The binder in this study, a nanobody, covers a helical surface on a DUF1904 domain-containing protein from unclassified Gammaproteobacteria. One stretch of that surface offers a histidine, a lysine and a glutamate among hydrophobic side chains. Another offers a tyrosine, an aspartate and glutamines.

Target sequence: MSKFIATIQQGHNADDLREHLAKGLQNIAIESFGKEAANSEVKWKVIPKSFAWTAGKPSRTSALICVVPEDLEFETRAKFMAQINDYWVGQTGANPNELLIFTLNNGY

Starting nanobody: QVQLVESGGGLVQAGGSLRLSCAASRSIFSIYQIGWYRQAPGKQRELVADIFTDGDTFYADSVKGRFTIARDNAKNTAYLQMNSLKPEDTAVYYCNAWSPRAPIGNLWGQGTQVTVSS

Predicted complex (target, then binder):
């Protein structure tokens, strides 16, 4: 079963779009992993502004940690991550250089 | 591949109504999540309403109860019914389409102006 942890900073546009973004993330998971992924949990973490740093300085970076099935084919994993980036950036207007996407195998 | 064309904008007095249409150029519209965004001068573009392929909808708090999004997959068209319009609804309205089953990229229309006079 897929799981998402979305860490964003106070005032990020995504904060007002949680249900919308969660449904889109779940739909990406369904396309990649099948219908049971529709029940993917999306957990939100909101941190104060400036509590994320990039390259030694405060940044507006958000992080998405995605738990995925073990032993995914490279192409499936890459498409999954690319679709998440495309969806998030397109829907929130976020700078793509301020979004980190991680995939973790289900055994974590 | 899929192109989006908005129509239905214009000038209306406060309290009035408009219906926006977003027509897609290809018959595969049904795999797309369709959204309406708006951007007023000097402001960031914001999501107004969205409709998923399963019919679920999302509305921004500022328009909830006044705006209704709908889709007609047979006509490759989505609609935004805007009732009880207010001057703060004045903006360029853009149609957006996205699908996890389509090539990477959000699709955007060119926009249609909505102006609400007081």
């Amino acid at each position: 079963m897929s799981k998402f942890i979305a860490t964003i900073q106070q005032g990020h546009n995504a904060d007002d779009l949680r249900e919308h973004l969660a449904k889109g993330l779940q739909n990406i998971a369904i396309e990649s992993f099948g219908k049971e992924a529709a029940n993917s949990e999306v957990k939100w973490k909101v941190i104060p502004k400036s509590f994320a740093w990039t390259a030694g300085k405060p940044s507006r970076t958000s992080a998405l940690i995605c738990v995925v099935p073990e032993d995914l084919e490279f192409e499936t994993r890459a498409k999954f991550m690319a679709q998440i980036n495309d969806y998030w950036v397109g829907q929130t207007g976020a700078n793509p250089n301020e979004l980190l996407i991680f995939t973790l195998n289900n055994g974590y | 591949q899929v192109q989006l064309v908005e129509s239905g904008g214009g000038l209306v007095q406060a309290g009035g109504s408009l219906r926006l249409s977003c027509a897609a150029s290809r018959s595969i519209f049904s795999i797309y999540q369709i959204g309406w965004y708006r951007q007023a001068p000097g402001k960031q573009r914001e999501l107004v309403a969205d409709i998923f392929t399963d019919g679920d909808t999302f509305y921004a708090d500022s328009v909830k109860g006044r705006f209704t999004i709908a889709r007609d997959n047979a006509k490759n068209t989505a609609y935004l019914q805007m009732n009880s319009l207010k001057p703060e609804d004045t903006a360029v309205y853009y149609c957006n389409a996205w699908s996890p089953r389509a090539p990477i990229g959000n699709l955007w229309g060119q926009g249609t102006q909505v102006t609400v006079s007081s």

Nothing here is measured experimentally; all structures and binding effects are computational predictions. Numbering runs sequentially along each chain and does not follow an antibody scheme.

At the start, the nanobody's CDR2 loop meets the target's Leu17, His20 and Lys23. CDR1 touches target Tyr87, while CDR3 reaches target Ile28, Glu31 and the stretch from Ala82 to Gln91. A script chooses the substitutions, building each variant from the best design so far.

## Variant 1: positions 33, 105 and 106

Changing glutamine 33 to glutamate, glycine 105 to arginine and asparagine 106 to leucine gives a variant that underperforms the start in silico. In CDR1, Glu33 keeps the hydrogen bond to target Tyr87. In CDR3, Arg105 trades a backbone hydrogen bond to target Asp86 for a salt bridge, but nonpolar Leu106 loses the asparagine's contacts with target Asp86, Gly90 and Gln91. Hydrogen bonds also disappear elsewhere, so the losses may outweigh the new charge pair.

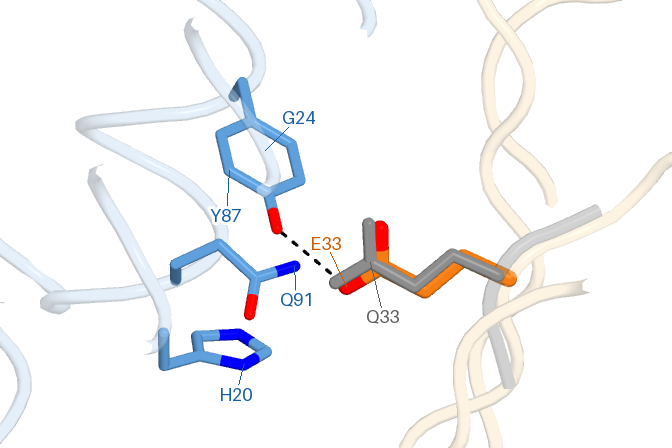
Glutamine 33 to glutamate near target Tyr87 and Gln91, with the old side chain gray, the new one orange and target residues blue. Each close-up shows one of several predicted models, with close polar atoms joined by dashes; the text goes by what most predictions agree on, which may be fewer bonds.

## Variant 2: positions 54, 58 and 96

With aspartate 54 to proline, phenylalanine 58 to proline and asparagine 96 to arginine, the design underperforms badly in silico. No reliable binding arrangement emerges. The original residues supply, respectively, a salt bridge to target Lys23, packing against target Leu17 and His20, and a hydrogen bond to target Gln91. The prolines may also distort CDR2.

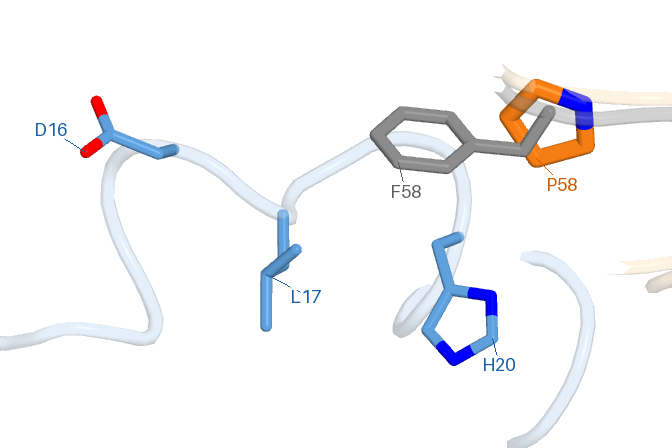
Phenylalanine 58 to proline, overlaid on the earlier pose beside target Asp16, Leu17 and His20.

## Variant 3: position 104

Isoleucine 104 to proline performs about level with the start in silico and is not kept. This CDR3 residue still touches target Ala82 and Gln83, while exchanging target Asp86 for Lys79. Elsewhere, hydrogen bonds form to target Gln83 as others to Asp86 and Gln91 vanish, suggesting an even trade.

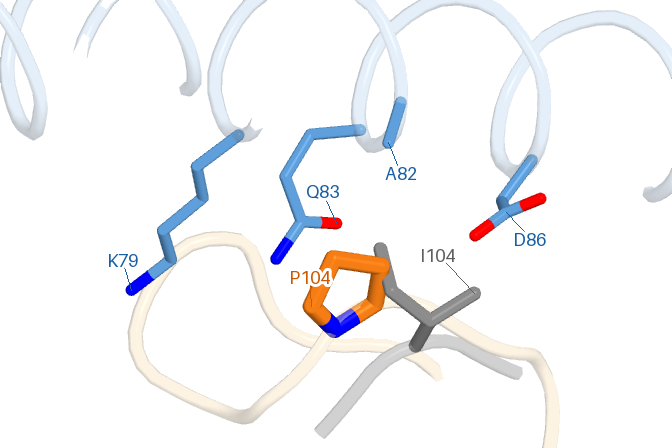
Isoleucine 104 to proline, with target Lys79, Ala82, Gln83 and Asp86.

## Variant 4: position 33

Glutamine 33 to tyrosine underperforms by a wide margin in silico. The ring still rests against target Tyr87, but the hydrogen bond moves from that residue to target Asn27. Binder Asn96 and Trp98 also lose their hydrogen bonds to the target, so the bulkier side chain may disturb the fit of CDR3.

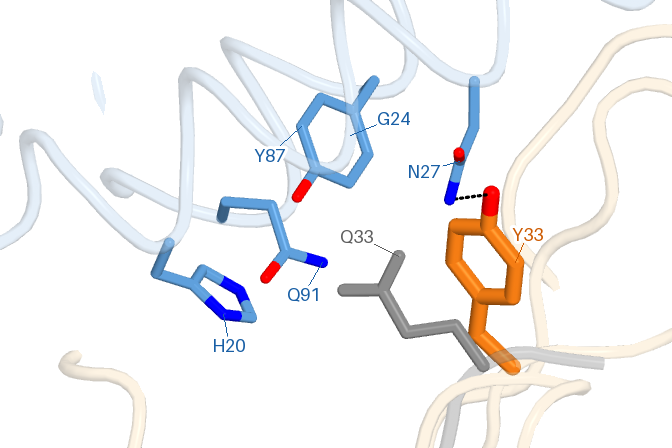
Glutamine 33 to tyrosine, near target Asn27, Tyr87 and Gln91.

## Variant 5: position 52

In CDR2, phenylalanine 52 to tyrosine strongly underperforms in silico. Phenylalanine lies against target His20 and Lys23. Tyrosine keeps the lysine contact and hydrogen-bonds to the histidine, while binder Asp56 loses its packing against the lysine. Placing a hydroxyl in an interface can cost more in lost hydration than a hydrogen bond repays, which is one possible explanation.

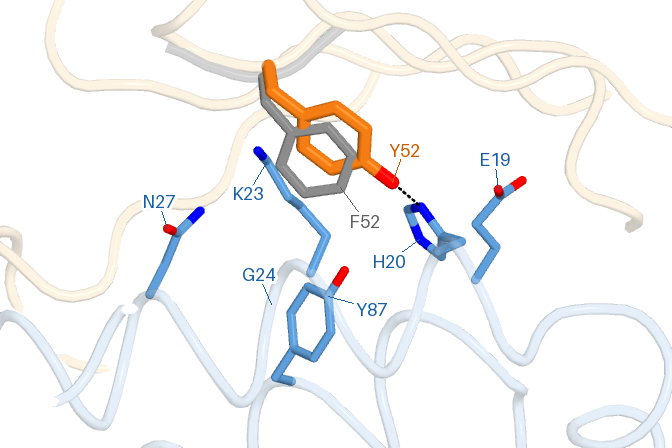
Phenylalanine 52 to tyrosine, beside target His20, Lys23 and Gly24.

## Variant 6: positions 52, 98 and 105

This variant combines phenylalanine 52 to lysine, tryptophan 98 to isoleucine and glycine 105 to asparagine, and it underperforms severely in silico. The nanobody cannot be placed with confidence. It gives up the rings that cover target His20, Lys23, Ile28 and Tyr87, and binder Lys52 may repel target Lys23, though these effects cannot be separated.

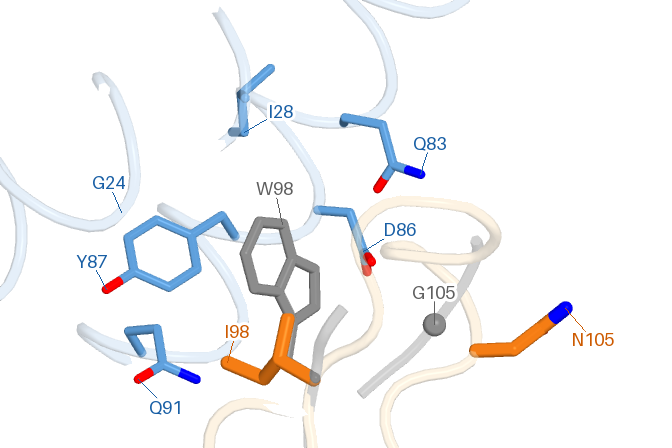
Tryptophan 98 to isoleucine and glycine 105 to asparagine, overlaid on the earlier pose near target Ile28, Asp86 and Tyr87.

## Variant 7: positions 50, 98 and 101

Together, aspartate 50 to serine, tryptophan 98 to tyrosine and arginine 101 to asparagine outperform the start in silico. In CDR2, Ser50 preserves the hydrogen bond to target His20. In CDR3, Tyr98 still covers target Ile28 and Tyr87, though without tryptophan's hydrogen bond to Asp86, and Asn101 still touches target Glu31.

Elsewhere, framework Tyr37 gains a hydrogen bond to the backbone of target Gln91, and binder Phe58 leaves target Leu17 for Glu19 and Lys23. The smaller side chains may let the surfaces settle together better, but no single substitution can take the credit. All three carry forward.

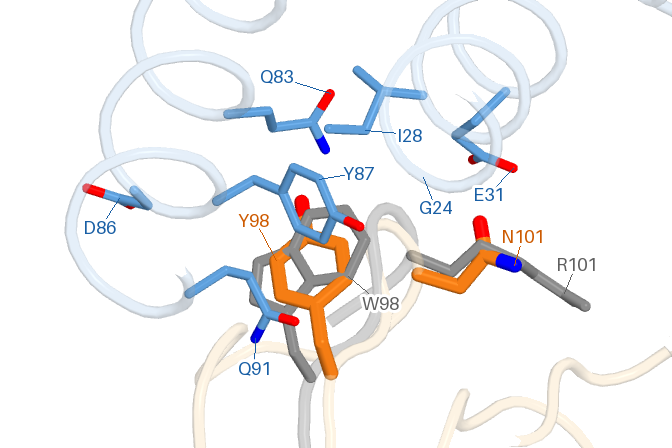
Tryptophan 98 to tyrosine and arginine 101 to asparagine, with target Ile28, Glu31, Asp86 and Tyr87.

## Variant 8: position 52

On this new background, phenylalanine 52 to tyrosine greatly underperforms the best design so far in silico. Tyr52 retains packing against target His20 and Lys23 and adds a hydrogen bond to the histidine, while binder Phe58 loses touch with the lysine. These contacts hardly explain so large a drop, but the repeated result suggests that the site dislikes the hydroxyl.

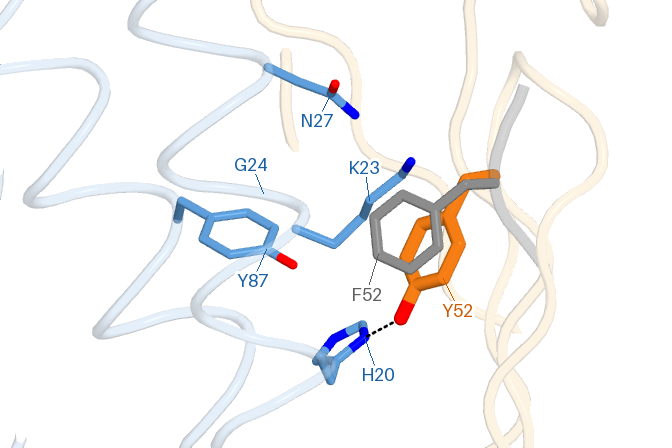
Phenylalanine 52 to tyrosine, among target His20, Lys23, Gly24 and Asn27.

## Variant 9: positions 58, 98 and 101

Phenylalanine 58 to asparagine, tyrosine 98 to phenylalanine and asparagine 101 to lysine jointly underperform by a long way in silico. The nanobody shifts on the target, and none of the new residues holds a stable contact. Losing the ring that covers target Glu19, His20 and Lys23 is a plausible cause, but it is not tested alone.

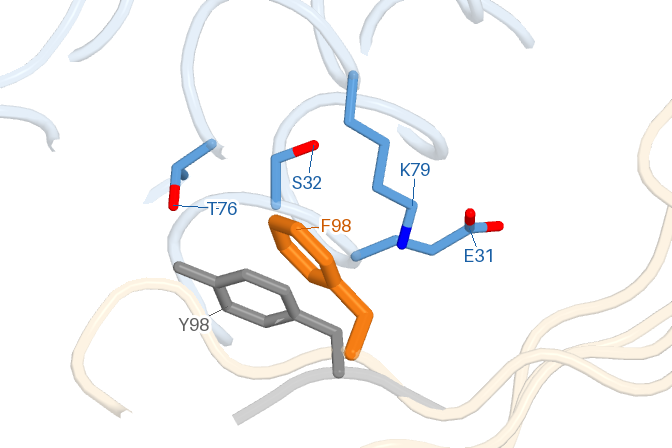
Tyrosine 98 to phenylalanine, with the old binder overlaid on the new pose near target Glu31, Ser32, Thr76 and Lys79.

## Variant 10: positions 58, 96 and 98

The design with phenylalanine 58 to serine, asparagine 96 to threonine and tyrosine 98 to phenylalanine underperforms heavily in silico. Its position on the target is uncertain. Serine is probably too small to replace a ring against target His20, and threonine may not reproduce the asparagine's hydrogen bond to target Gln91.

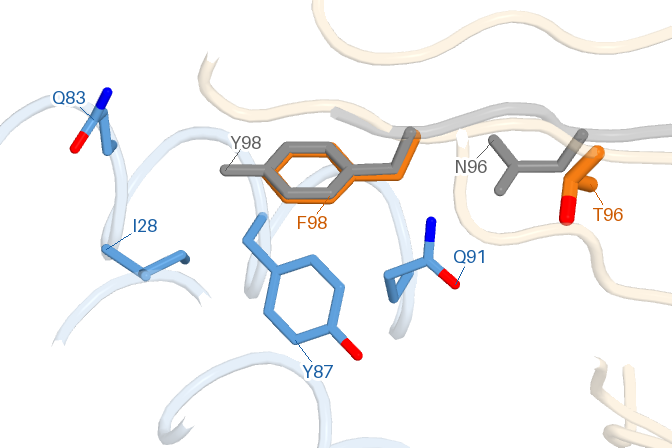
Tyrosine 98 to phenylalanine and asparagine 96 to threonine, near target Ile28, Tyr87 and Gln91.

## Variant 11: positions 50, 52 and 98

Switching serine 50 to arginine, phenylalanine 52 to leucine and tyrosine 98 to serine makes the design underperform drastically in silico. No dependable complex is predicted. Arginine may crowd target His20 where serine fits, while the other substitutions remove aromatic packing against both helical stretches.

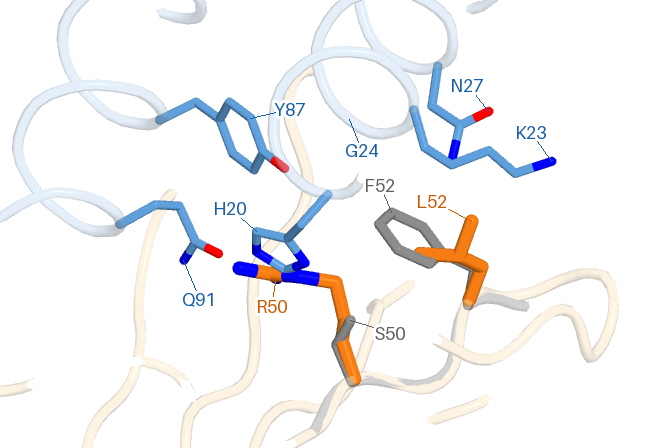
Phenylalanine 52 to leucine and serine 50 to arginine, overlaid on the earlier pose around target His20 and Lys23.

## Variant 12: positions 52, 98 and 106

Here the substitutions are phenylalanine 52 to isoleucine, tyrosine 98 to histidine and asparagine 106 to serine. The variant underperforms sharply in silico, and its contacts cannot be read reliably. Isoleucine lacks a flat face for target His20, histidine is a more polar partner for target Ile28, and serine may be too short to link target Asp86 and Gln91.

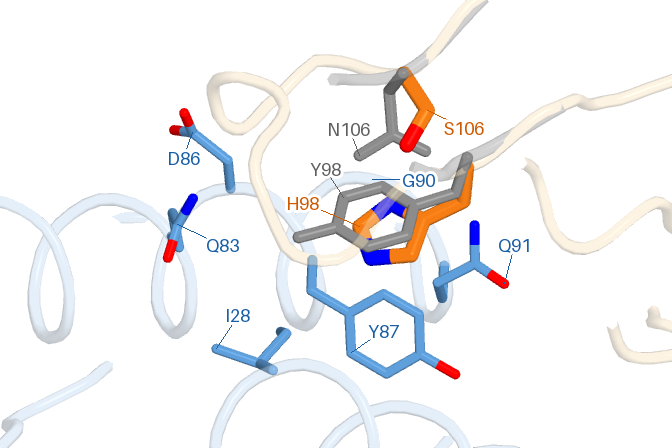
Tyrosine 98 to histidine and asparagine 106 to serine, overlaid on the earlier pose near target Ile28, Asp86, Tyr87 and Gln91.

## Variant 13: position 106

Asparagine 106 to glycine underperforms in silico. The asparagine hydrogen-bonds to target Gln91 and the backbone of target Asp86, whereas glycine makes no lasting contact. Because this substitution stands alone, it suggests that the amide helps anchor CDR3, although glycine's flexibility could also matter.

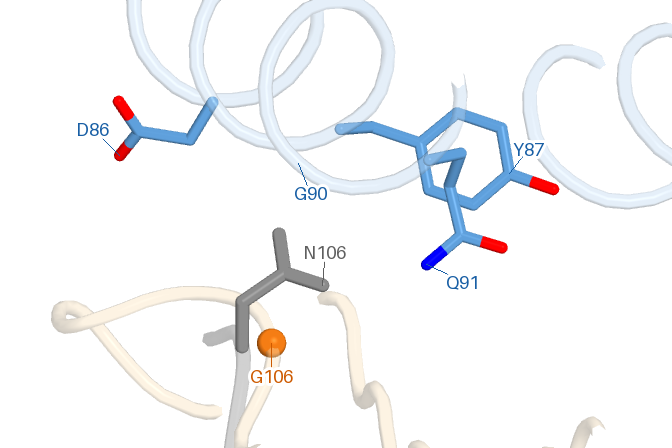
Asparagine 106 to glycine, beside target Asp86, Gly90 and Gln91.

## Variant 14: positions 33, 50 and 106

Combining glutamine 33 to valine, serine 50 to glutamine and asparagine 106 to histidine yields a design that underperforms badly in silico. The prediction finds no convincing placement. Valine's side chain cannot make the glutamine's hydrogen bonds to target Tyr87 and Gln91, and the larger residues at binder positions 50 and 106 may fit poorly beside target His20 and Asp86.

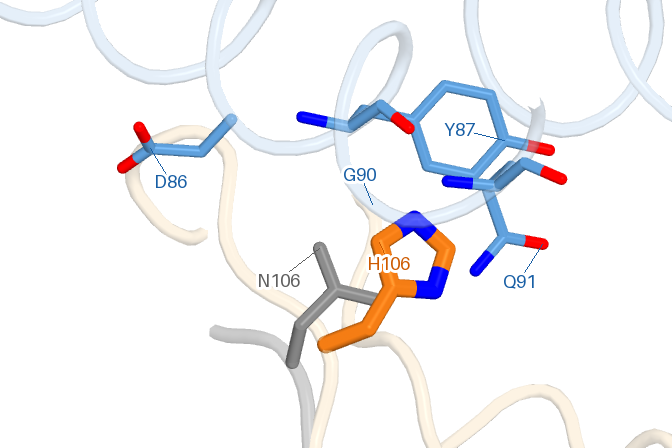
Asparagine 106 to histidine, overlaid on the earlier pose by target Asp86, Gly90 and Gln91.

## Variant 15: position 52

With phenylalanine 52 to histidine alone, the nanobody underperforms by a large margin in silico. Its binding arrangement is no longer well defined. Histidine keeps a ring, but a smaller and more polar one, suggesting that target His20 and the hydrocarbon stem of Lys23 prefer a nonpolar partner here.

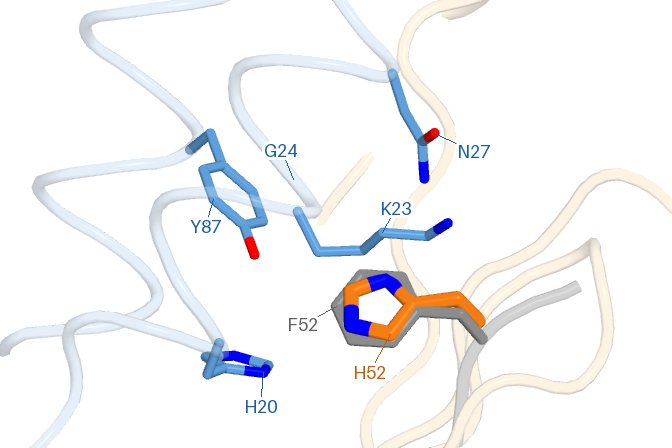
Phenylalanine 52 to histidine, with target His20, Lys23 and Gly24.

## Variant 16: position 101

Asparagine 101 to lysine outperforms the best design so far in silico and is kept. Where asparagine only touches target Glu31, the positively charged lysine forms a salt bridge, the likely source of the gain. Binder Asn106 also regains contact with target Gly90. The same substitution appears in variant 9, which shows how accompanying changes can hide a useful one.

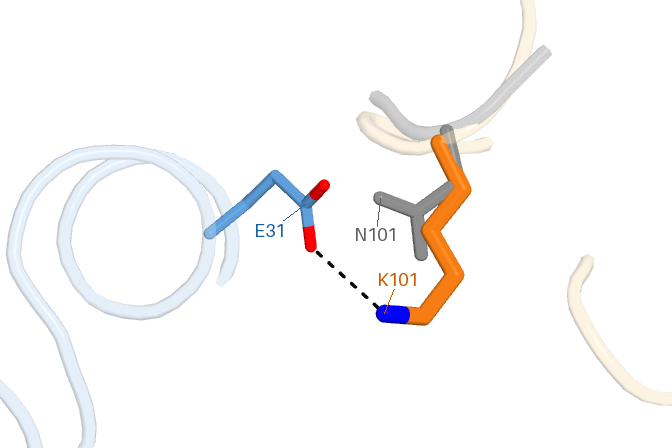
Asparagine 101 to lysine, next to target Glu31.

## Variant 17: positions 50, 98 and 101

Taking serine 50 to aspartate, tyrosine 98 to proline and lysine 101 to arginine produces a variant that underperforms severely in silico. No trustworthy pose results. Binder Asp50 and Arg101 both occur in the starting design, so suspicion falls on proline, which removes the aromatic contact with target Ile28 and Tyr87 and constrains the CDR3 backbone.

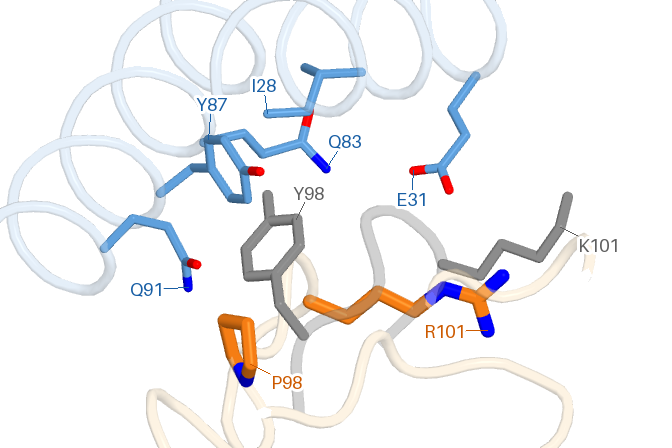
Tyrosine 98 to proline and lysine 101 to arginine, near target Ile28, Glu31 and Tyr87.

## What this target wants

The best design overall is variant 16. It differs from the start by aspartate 50 to serine, tryptophan 98 to tyrosine and arginine 101 to lysine, and its interface is predicted with confidence.

Final nanobody: QVQLVESGGGLVQAGGSLRLSCAASRSIFSIYQIGWYRQAPGKQRELVASIFTDGDTFYADSVKGRFTIARDNAKNTAYLQMNSLKPEDTAVYYCNAYSPKAPIGNLWGQGTQVTVSS

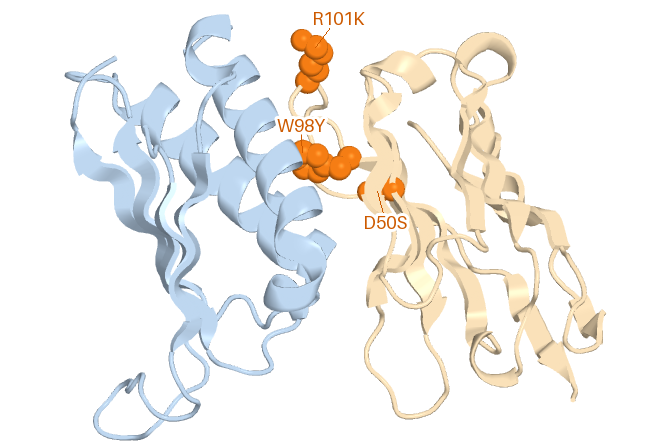
The final complex, with the target pale blue, the binder pale orange and side chains that differ from the start as orange spheres.

The predictions favor aromatic packing on both helical stretches. Binder Phe52 and Phe58 cover the area around target His20 and Lys23, while binder Tyr98 lies against target Ile28 and Tyr87. The evidence is clearest at position 52, where even tyrosine or histidine is very costly. Positions 58 and 98 change only alongside others, so their preferences are less certain.

Around these rings, the favored design uses complementary charges: binder Lys101 for target Glu31, and binder Asp54 and Asp56 for target Lys23. A small polar serine at binder position 50 suits target His20. The amides of binder Gln33, Asn96 and Asn106, together with framework Tyr37, provide hydrogen bonds across target Asp86, Tyr87 and Gln91.

The predictions argue against a polar ring at binder position 52, a bulky ring at 33, removing the amide at 106, and combinations that strip the aromatic side chains from 58 or 98.